# Design review: a nanobody against a mycobacterial antitoxin

The target is the antitoxin Xre/MbcA/ParS-like toxin-binding domain-containing protein from Mycobacteriaceae.

Target sequence: MSTHRVEYLASIFTRAQLARWIGVSPSQTSRWASGVERPGPAAAPALIDLEHVYSRARLVWGEEAARIWLESANAFLGGGRPLDVLLTDGPARVLEALDAEMWGGAA

Starting nanobody, numbered sequentially along the chain: QVQLVESGGGLVQPGGSLRLSCAASRSLSSFKIMGWYRQAPGKERESVASHDSYGYTYYADSVKGRFTISRDNAKNTVYLQMNSLKPEDTAVYYCTTIDRKSGKASWGQGTQVTVSS

Predicted starting complex, target first:
């Protein structure tokens, strides 16, 4: 379960990028992806949230645009990156930002 | 398909400056995101700076205070001013955009920046 999630996310964001985001070593994310070790209580919720948000965003824009969106300044988030806000504040604000993108200011 | 053409790369000494340009084939108002990524040899591509359509910016910690993203709407061009360059800034720099309407990503072909020590 967590192993498949990490393997999936690492194929999208790379192991090194995912490690940097969570604040762990690349070797630790490699162990998670291979199934040798499971993410702990601090990392597992963040990985679940990232998979959820990315899954929503990729359905709207596709894989590449979803990654760029997660890694870019966002006005709804006060200039923070969705990826960073997800880690500090959880998914609710990021999902609201994604919804705002889908409605495009309702014009 | 949006076309993005980067320019301004080159060889520079440590402490030097370069300004990268990204000329877009349409108005910058058509993008919700404009940004710069870089990829050094043997490393994965990383976000360097981004600029959303409302003027908010993001900078990677490694470049904060040294690099500035900006734009000239009249020229459909996004810039990355790079000051106090270091050897670790050596990379291919890519311009990227996300179309406001379609949500599709576009990338330039990249421009090489080499900071030799």
């Amino acid at each position: 379960m967590s192993t498949h999630r990490v393997e999936y996310l690492a194929s999208i964001f790379t192991r090194a990028q995912l490690a940097r985001w969570i604040g762990v070593s690349p070797s630790q994310t490699s162990r998670w992806a291979s199934g040798v070790e499971r993410p702990g209580p601090a990392a597992a919720p963040a990985l679940i949230d990232l998979e959820h948000v990315y899954s929503r965003a990729r359905l709207v824009w596709g894989e590449e645009a979803a990654r760029i969106w997660l890694e870019s300044a966002n006005a709804f988030l006060g200039g923070g990156r969705p990826l960073d806000v997800l880690l500090t504040d959880g998914p609710a604000r990021v999902l609201e930002a994604l919804d705002a993108e889908m409605w495009g200011g309702a014009a | 398909q949006v076309q993005l053409v980067e320019s301004g790369g080159g060889l520079v000494q440590p402490g030097g400056s370069l300004r990268l340009s990204c000329a877009a084939s349409r108005s910058l108002s058509s993008f919700k995101i404009m940004g710069w990524y870089r990829q050094a040899p043997g490393k994965e591509r990383e976000s360097v700076a981004s600029h959303d359509s409302y003027g908010y910016t993001y900078y990677a910690d490694s470049v904060k205070g040294r690099f500035t993203i900006s734009r000239d709407n009249a020229k459909n061009t996004v810039y990355l001013q790079m000051n106090s360059l270091k050897p670790e800034d050596t990379a291919v720099y890519y311009c990227t955009t996300i179309d406001r309407k379609s949500g599709k990503a576009s990338w330039g072909q990249g421009t090489q920046v080499t900071v030799s020590s």

Every structure and binding outcome here is predicted by computation, not measured.

## The CDR loops

Once K to R at binder position 101 is in the sequence, predicted affinity is essentially unchanged. Neither side chain keeps a steady contact with the target from this CDR3 site. The starting sequence remains the working design.

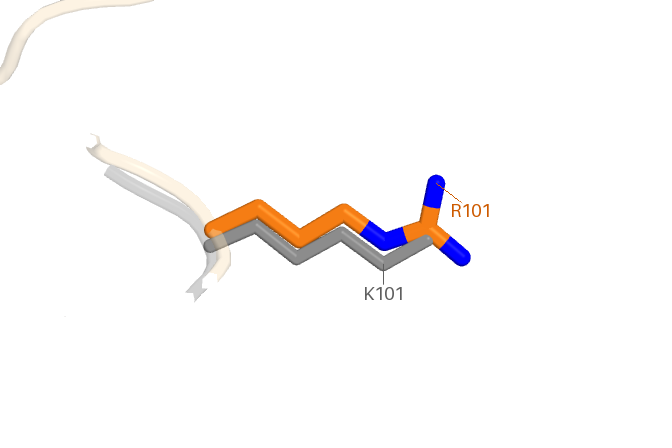
K to R at 101, with no target residue near enough to draw; close-ups show old side chains in gray, new ones in orange and target residues in blue. Dashes in these pictures mark polar contacts in a single prediction; a bond that most other predictions lack is treated as absent in the text.

Relative to the working design, a variant with S to G at position 50, Y to W at 58 and I to V at 98 is predicted to bind far worse. It has no reliable placement on the target, so blame cannot be assigned. In the working design, S50 rests on target S72 and hydrogen-bonds to the A73 backbone, Y58 lies against target A73 and R81, and I98 meets target A65, I68 and W69.

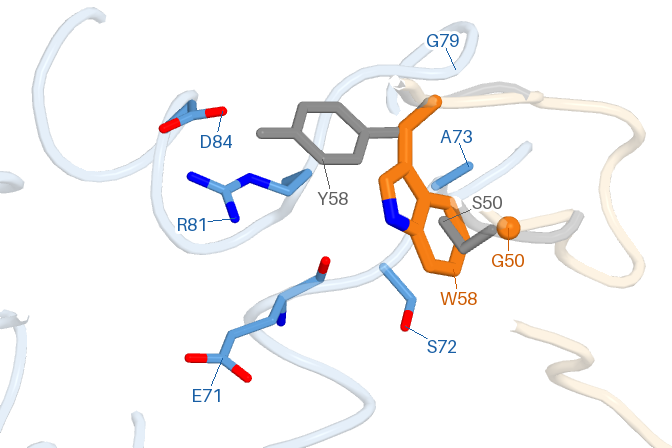
Y to W at 58 and S to G at 50, overlaid on the earlier pose near target S72, A73 and R81.

With K to R at position 32, Y to N at 56 and Y to R at 58, predicted engagement fades sharply. The complex is too uncertain to read. The substitutions alter a salt bridge to target E101 and remove two aromatic rings, including Y56, which covers target A75, G78 and G79.

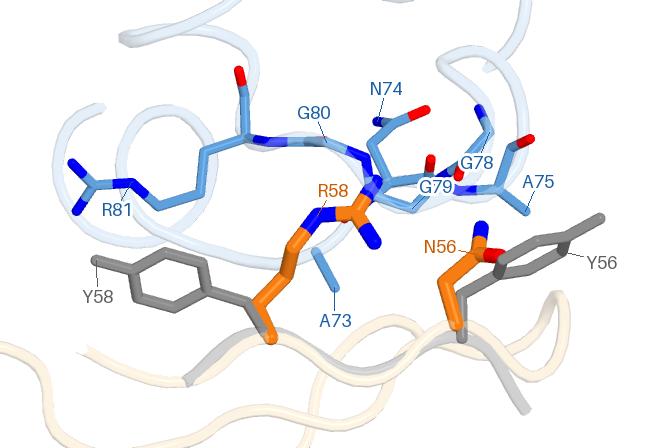
Y to R at 58 and Y to N at 56, overlaid on the earlier pose near target A73, A75, G79 and R81.

Once G to L at position 103 is in place, affinity is expected to stay about level. The glycine only grazes target W61 and A65. Leucine settles against W61, but binder I98 loses target W69, so the changes may cancel. None of these variants is kept.

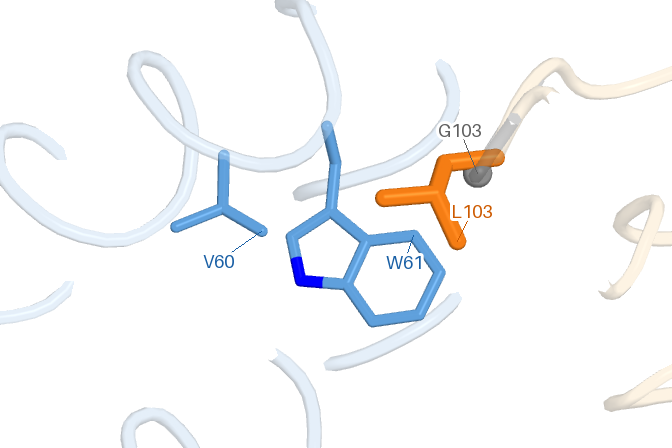
G to L at 103, beside target V60 and W61.

## The surface from target I68 to R81

Compared with the working design, I to M at position 33 binds worse in the prediction. Isoleucine in CDR1 sits against target W69 and S72, whereas methionine only brushes I68 and S72. A flexible, unbranched chain seems to fill this spot less well.

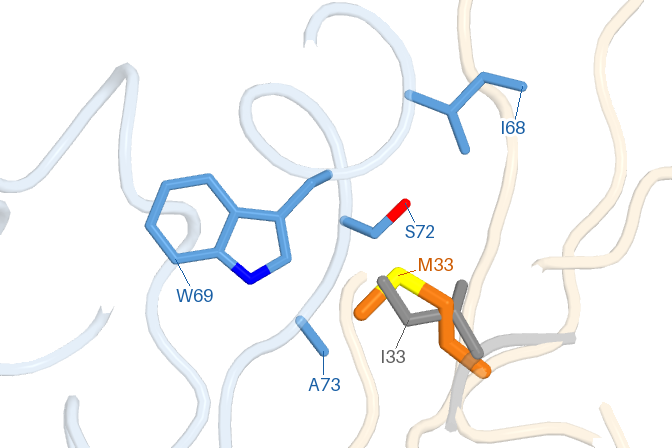
I to M at 33, near target I68, W69 and S72.

With Y to R at position 58 alone, modelled engagement falls steeply. No dependable pose emerges. Replacing the ring that lies on target A73 and R81 plausibly costs packing and brings two positive charges together. This could suffice to explain the earlier triple variant containing it.

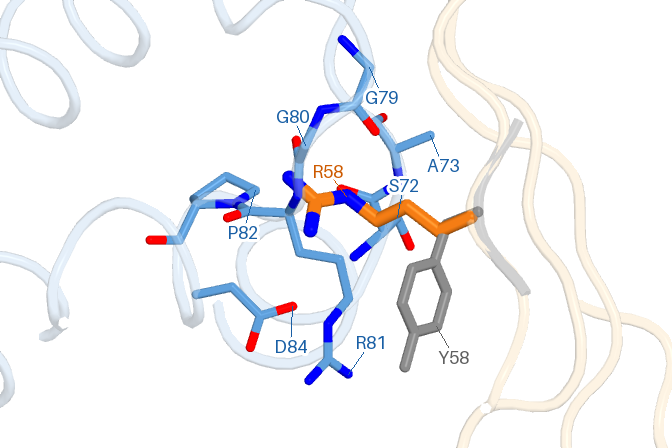
Y to R at 58, overlaid on the earlier pose near target A73, R81 and D84.

Once Y to W goes in at position 58, predicted affinity is higher. Tryptophan keeps the same target partners, A73 and R81, and its broader ring may cover them better. Binder Y37 stops packing against target E71, but this variant becomes the working design. The first triple variant's loss therefore points toward G50, V98 or the combination.

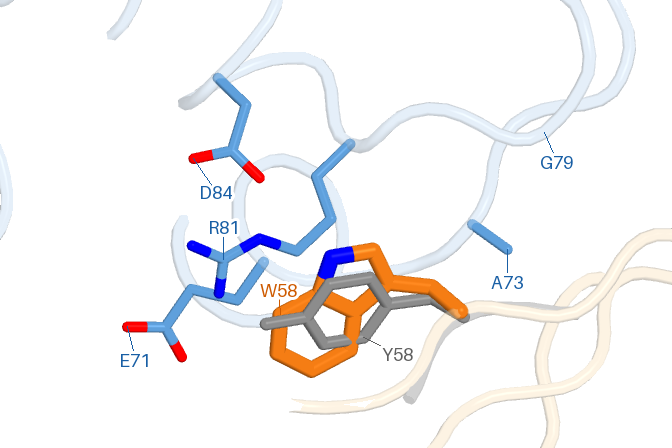
Y to W at 58, beside target E71, A73 and R81.

Against this working design, I to S at position 33 is expected to bind worse. Serine hydrogen-bonds to target S72 but gives up the packing on W69 and S72, and binder I98 loses target A65. A polar bond apparently cannot replace a well-fitted hydrocarbon here.

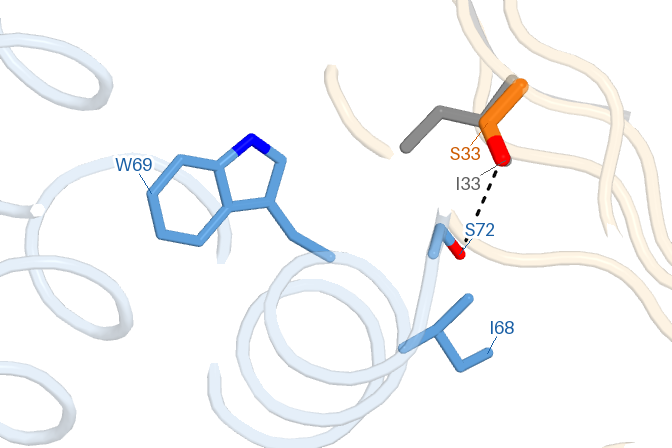
I to S at 33, near target I68, W69 and S72.

With Y to D at position 56, predicted engagement fades greatly. Aspartate still reaches target A75 and G79 but loses G78. Alanine and glycine offer a surface that suits a flat ring and no opposite charge, which may explain the size of the drop.

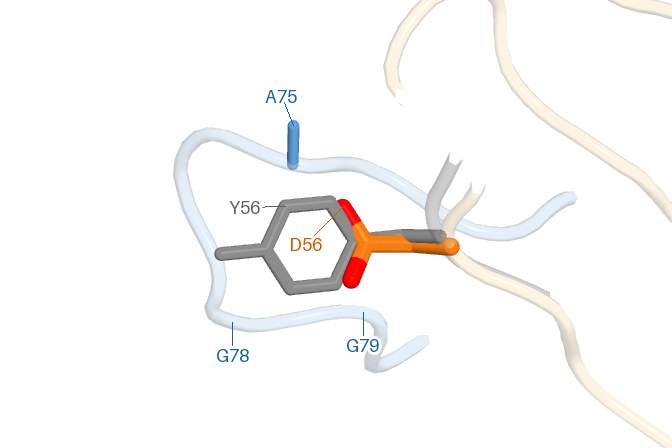
Y to D at 56, beside target A75, G78 and G79.

Once S to Y at position 50, Y to H at 56 and W to M at 58 are combined, computed affinity is far lower. The binder finds no convincing orientation. Crowding at target S72 and A73 and reduced aromatic cover are both possible, but cannot be separated. The working design still carries only W58.

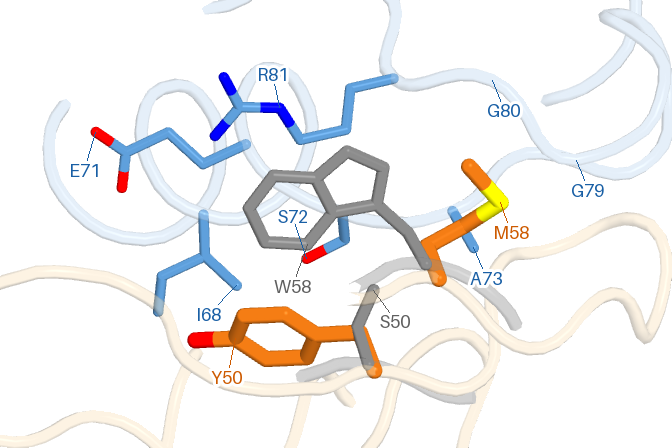
W to M at 58 and S to Y at 50, overlaid on the earlier pose near target S72, A73 and R81.

## CDR1 and target E101

Relative to the working design, K to E at position 32 is predicted to bind far worse. Lysine lies against target E101 and forms a salt bridge with it. The variant cannot be placed with confidence, but repulsion between two carboxylates is a likely cause.

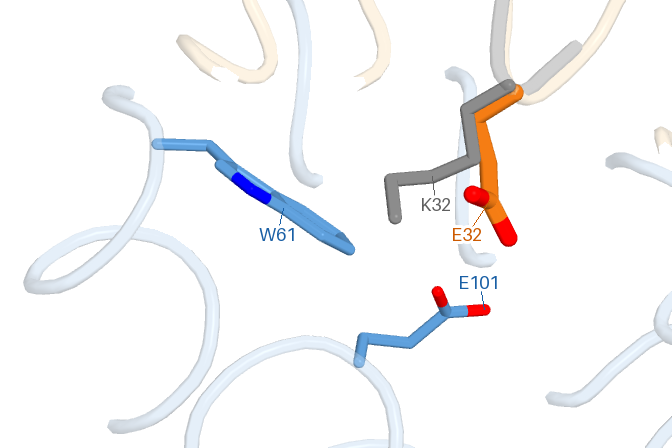
K to E at 32, overlaid on the earlier pose near target W61 and E101.

With K to P at position 32, modelled engagement intensifies. Proline hardly reaches target E101, and binder R100 takes over the salt bridge. Binder I98 gains target W61 and G103 forms a backbone-to-backbone hydrogen bond with target G62, although I33 loses target W69. Position 32 thus need not be positive, and the benefit may come from CDR3 seating better. This becomes the working design.

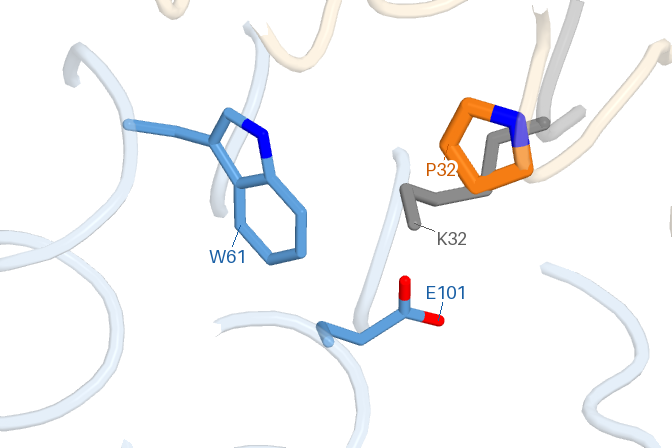
K to P at 32, near target W61 and E101.

## CDR2, CDR3 and their target partners

Once I to L at position 33, D to P at 52 and K to E at 104 are in the sequence, predicted affinity is higher. Position 33 trades target I68 for W69 and keeps S72. Position 52 exchanges a hydrogen bond to the target A75 backbone for wider packing across A73, N74 and A75. Position 104 only skims target A65, before and after. Binder R100 gains packing on target W61, while Y56 loses target A75 and G79. No single substitution can be credited, and all three enter the working design.

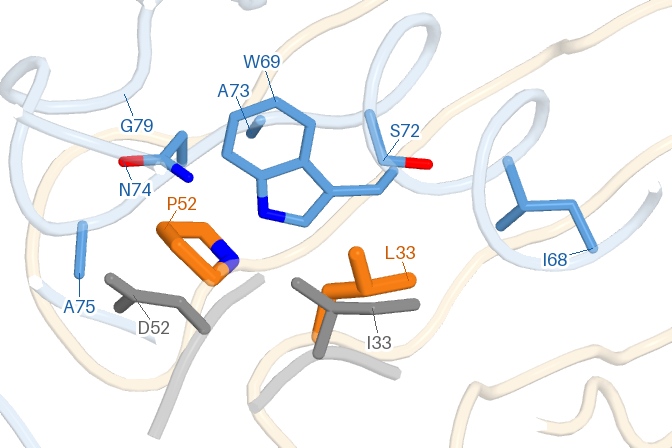
D to P at 52 and I to L at 33, near target W69, S72, A73, N74 and A75.

Against that design, S to I at position 50, I to A at 98 and G to L at 103 together are expected to bind far worse. No trustworthy pose is available. Alanine would struggle to span target W61, A65, I68 and W69, and isoleucine cannot supply the hydroxyl of S50. Leucine at 103 was neutral earlier, but that was before this position bonded to target G62. Any of the three could contribute.

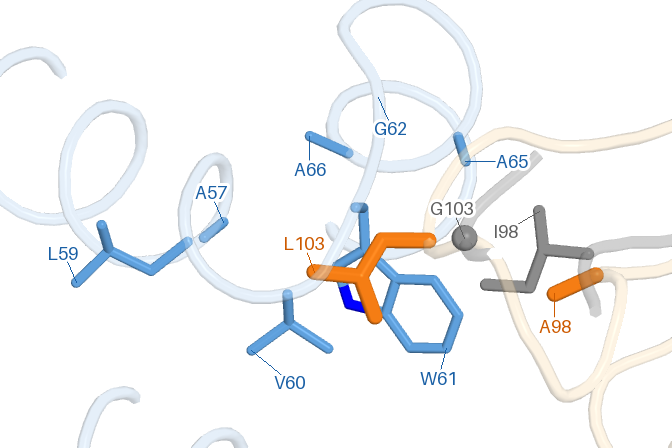
G to L at 103 and I to A at 98, overlaid on the earlier pose near target W61, G62 and A65.

With I to W at position 98, predicted engagement drops heavily. The binding mode becomes uncertain. Isoleucine fits among four nonpolar target residues, and a rigid indole is probably too large for that space.

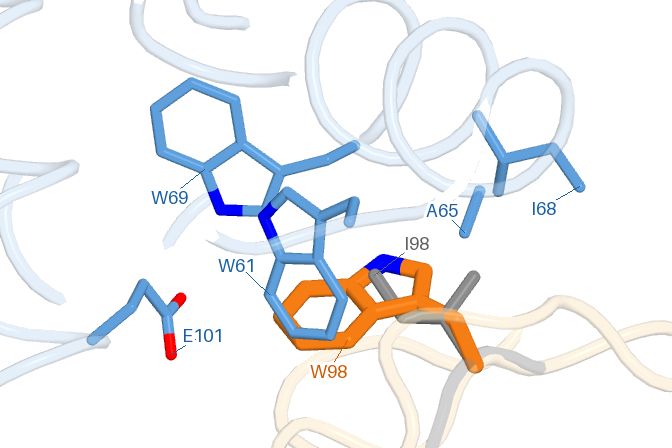
I to W at 98, overlaid on the earlier pose among target W61, A65, I68 and W69.

Once Y to R at position 54 is introduced, computed affinity is about unchanged. Tyrosine rests on target A75, while arginine only skirts target A75 and A107. Binder Y56 gains a backbone hydrogen bond to target G78 and W58 loses target A73, possibly an even trade. Y54 stays.

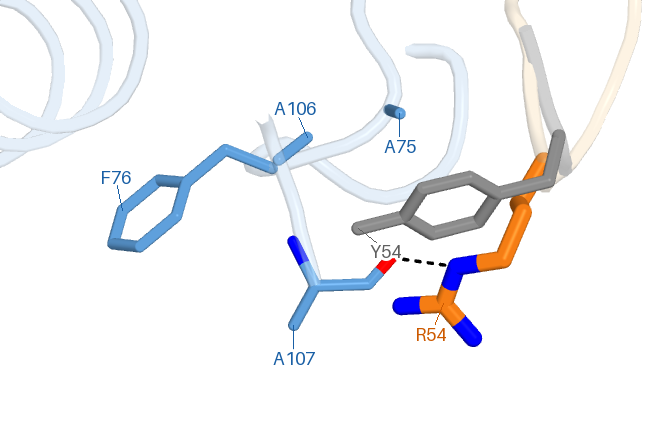
Y to R at 54, near target A75, F76 and A107.

Relative to the working design, S to D at position 53 binds far worse in the model. Serine makes only glancing contact with target A75. With aspartate the pose shifts, giving D53 a salt bridge to target R5 but placing it near the like charge of target E51. Binder R100 loses both target W61 and E101. The new ion pair apparently does not repay those costs, and S53 stays.

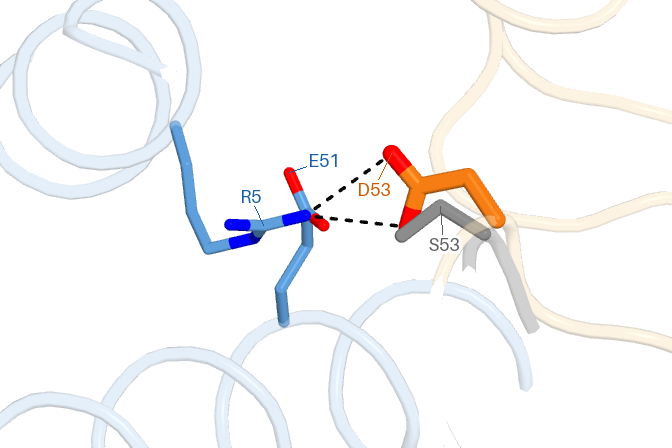
S to D at 53, with the old binder overlaid on the new pose near target R5 and E51.

## What this target wants

The best design carries P32, L33, P52, W58 and E104. It is predicted to bind far better than the start, with a confidently modelled interface.

Final sequence: QVQLVESGGGLVQPGGSLRLSCAASRSLSSFPLMGWYRQAPGKERESVASHPSYGYTWYADSVKGRFTISRDNAKNTVYLQMNSLKPEDTAVYYCTTIDRKSGEASWGQGTQVTVSS

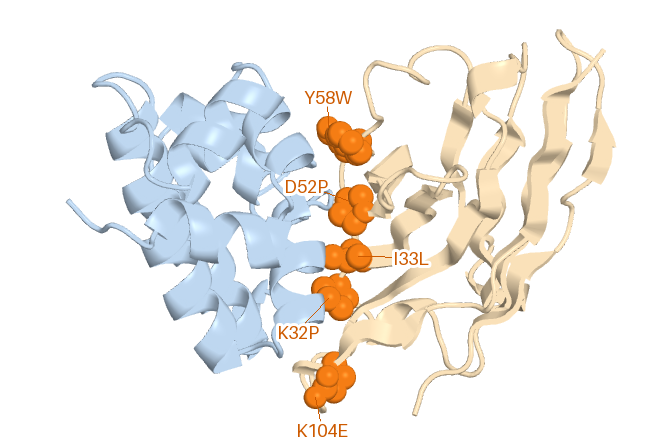
The final complex, with the target in pale blue, the binder in pale orange and side chains that differ from the start as orange spheres.

The predictions favor close nonpolar packing. Binder position 98 suits a mid-sized aliphatic residue, isoleucine, among target W61, A65, I68 and W69. Position 33 suits a branched one against target W69 and S72. Position 58 prefers a broad aromatic over target A73 and R81. Proline at 52 fits along target A73 to A75, though it was never tested alone.

The predicted polar anchors are binder R100 to target E101, with neutral proline at 32, G103 to target G62, and S50 to the target A73 backbone. Keeping S50 is prudent, although its replacements all came with other changes. Framework residues Y37, E44 and W107 hydrogen-bond to target E71, T14 and E64 respectively and were never varied.

Binder positions 54 and 101 tolerate arginine. The predictions argue against acidic residues at 32, 53 and 56, arginine at 58, methionine or serine at 33, and tryptophan at 98.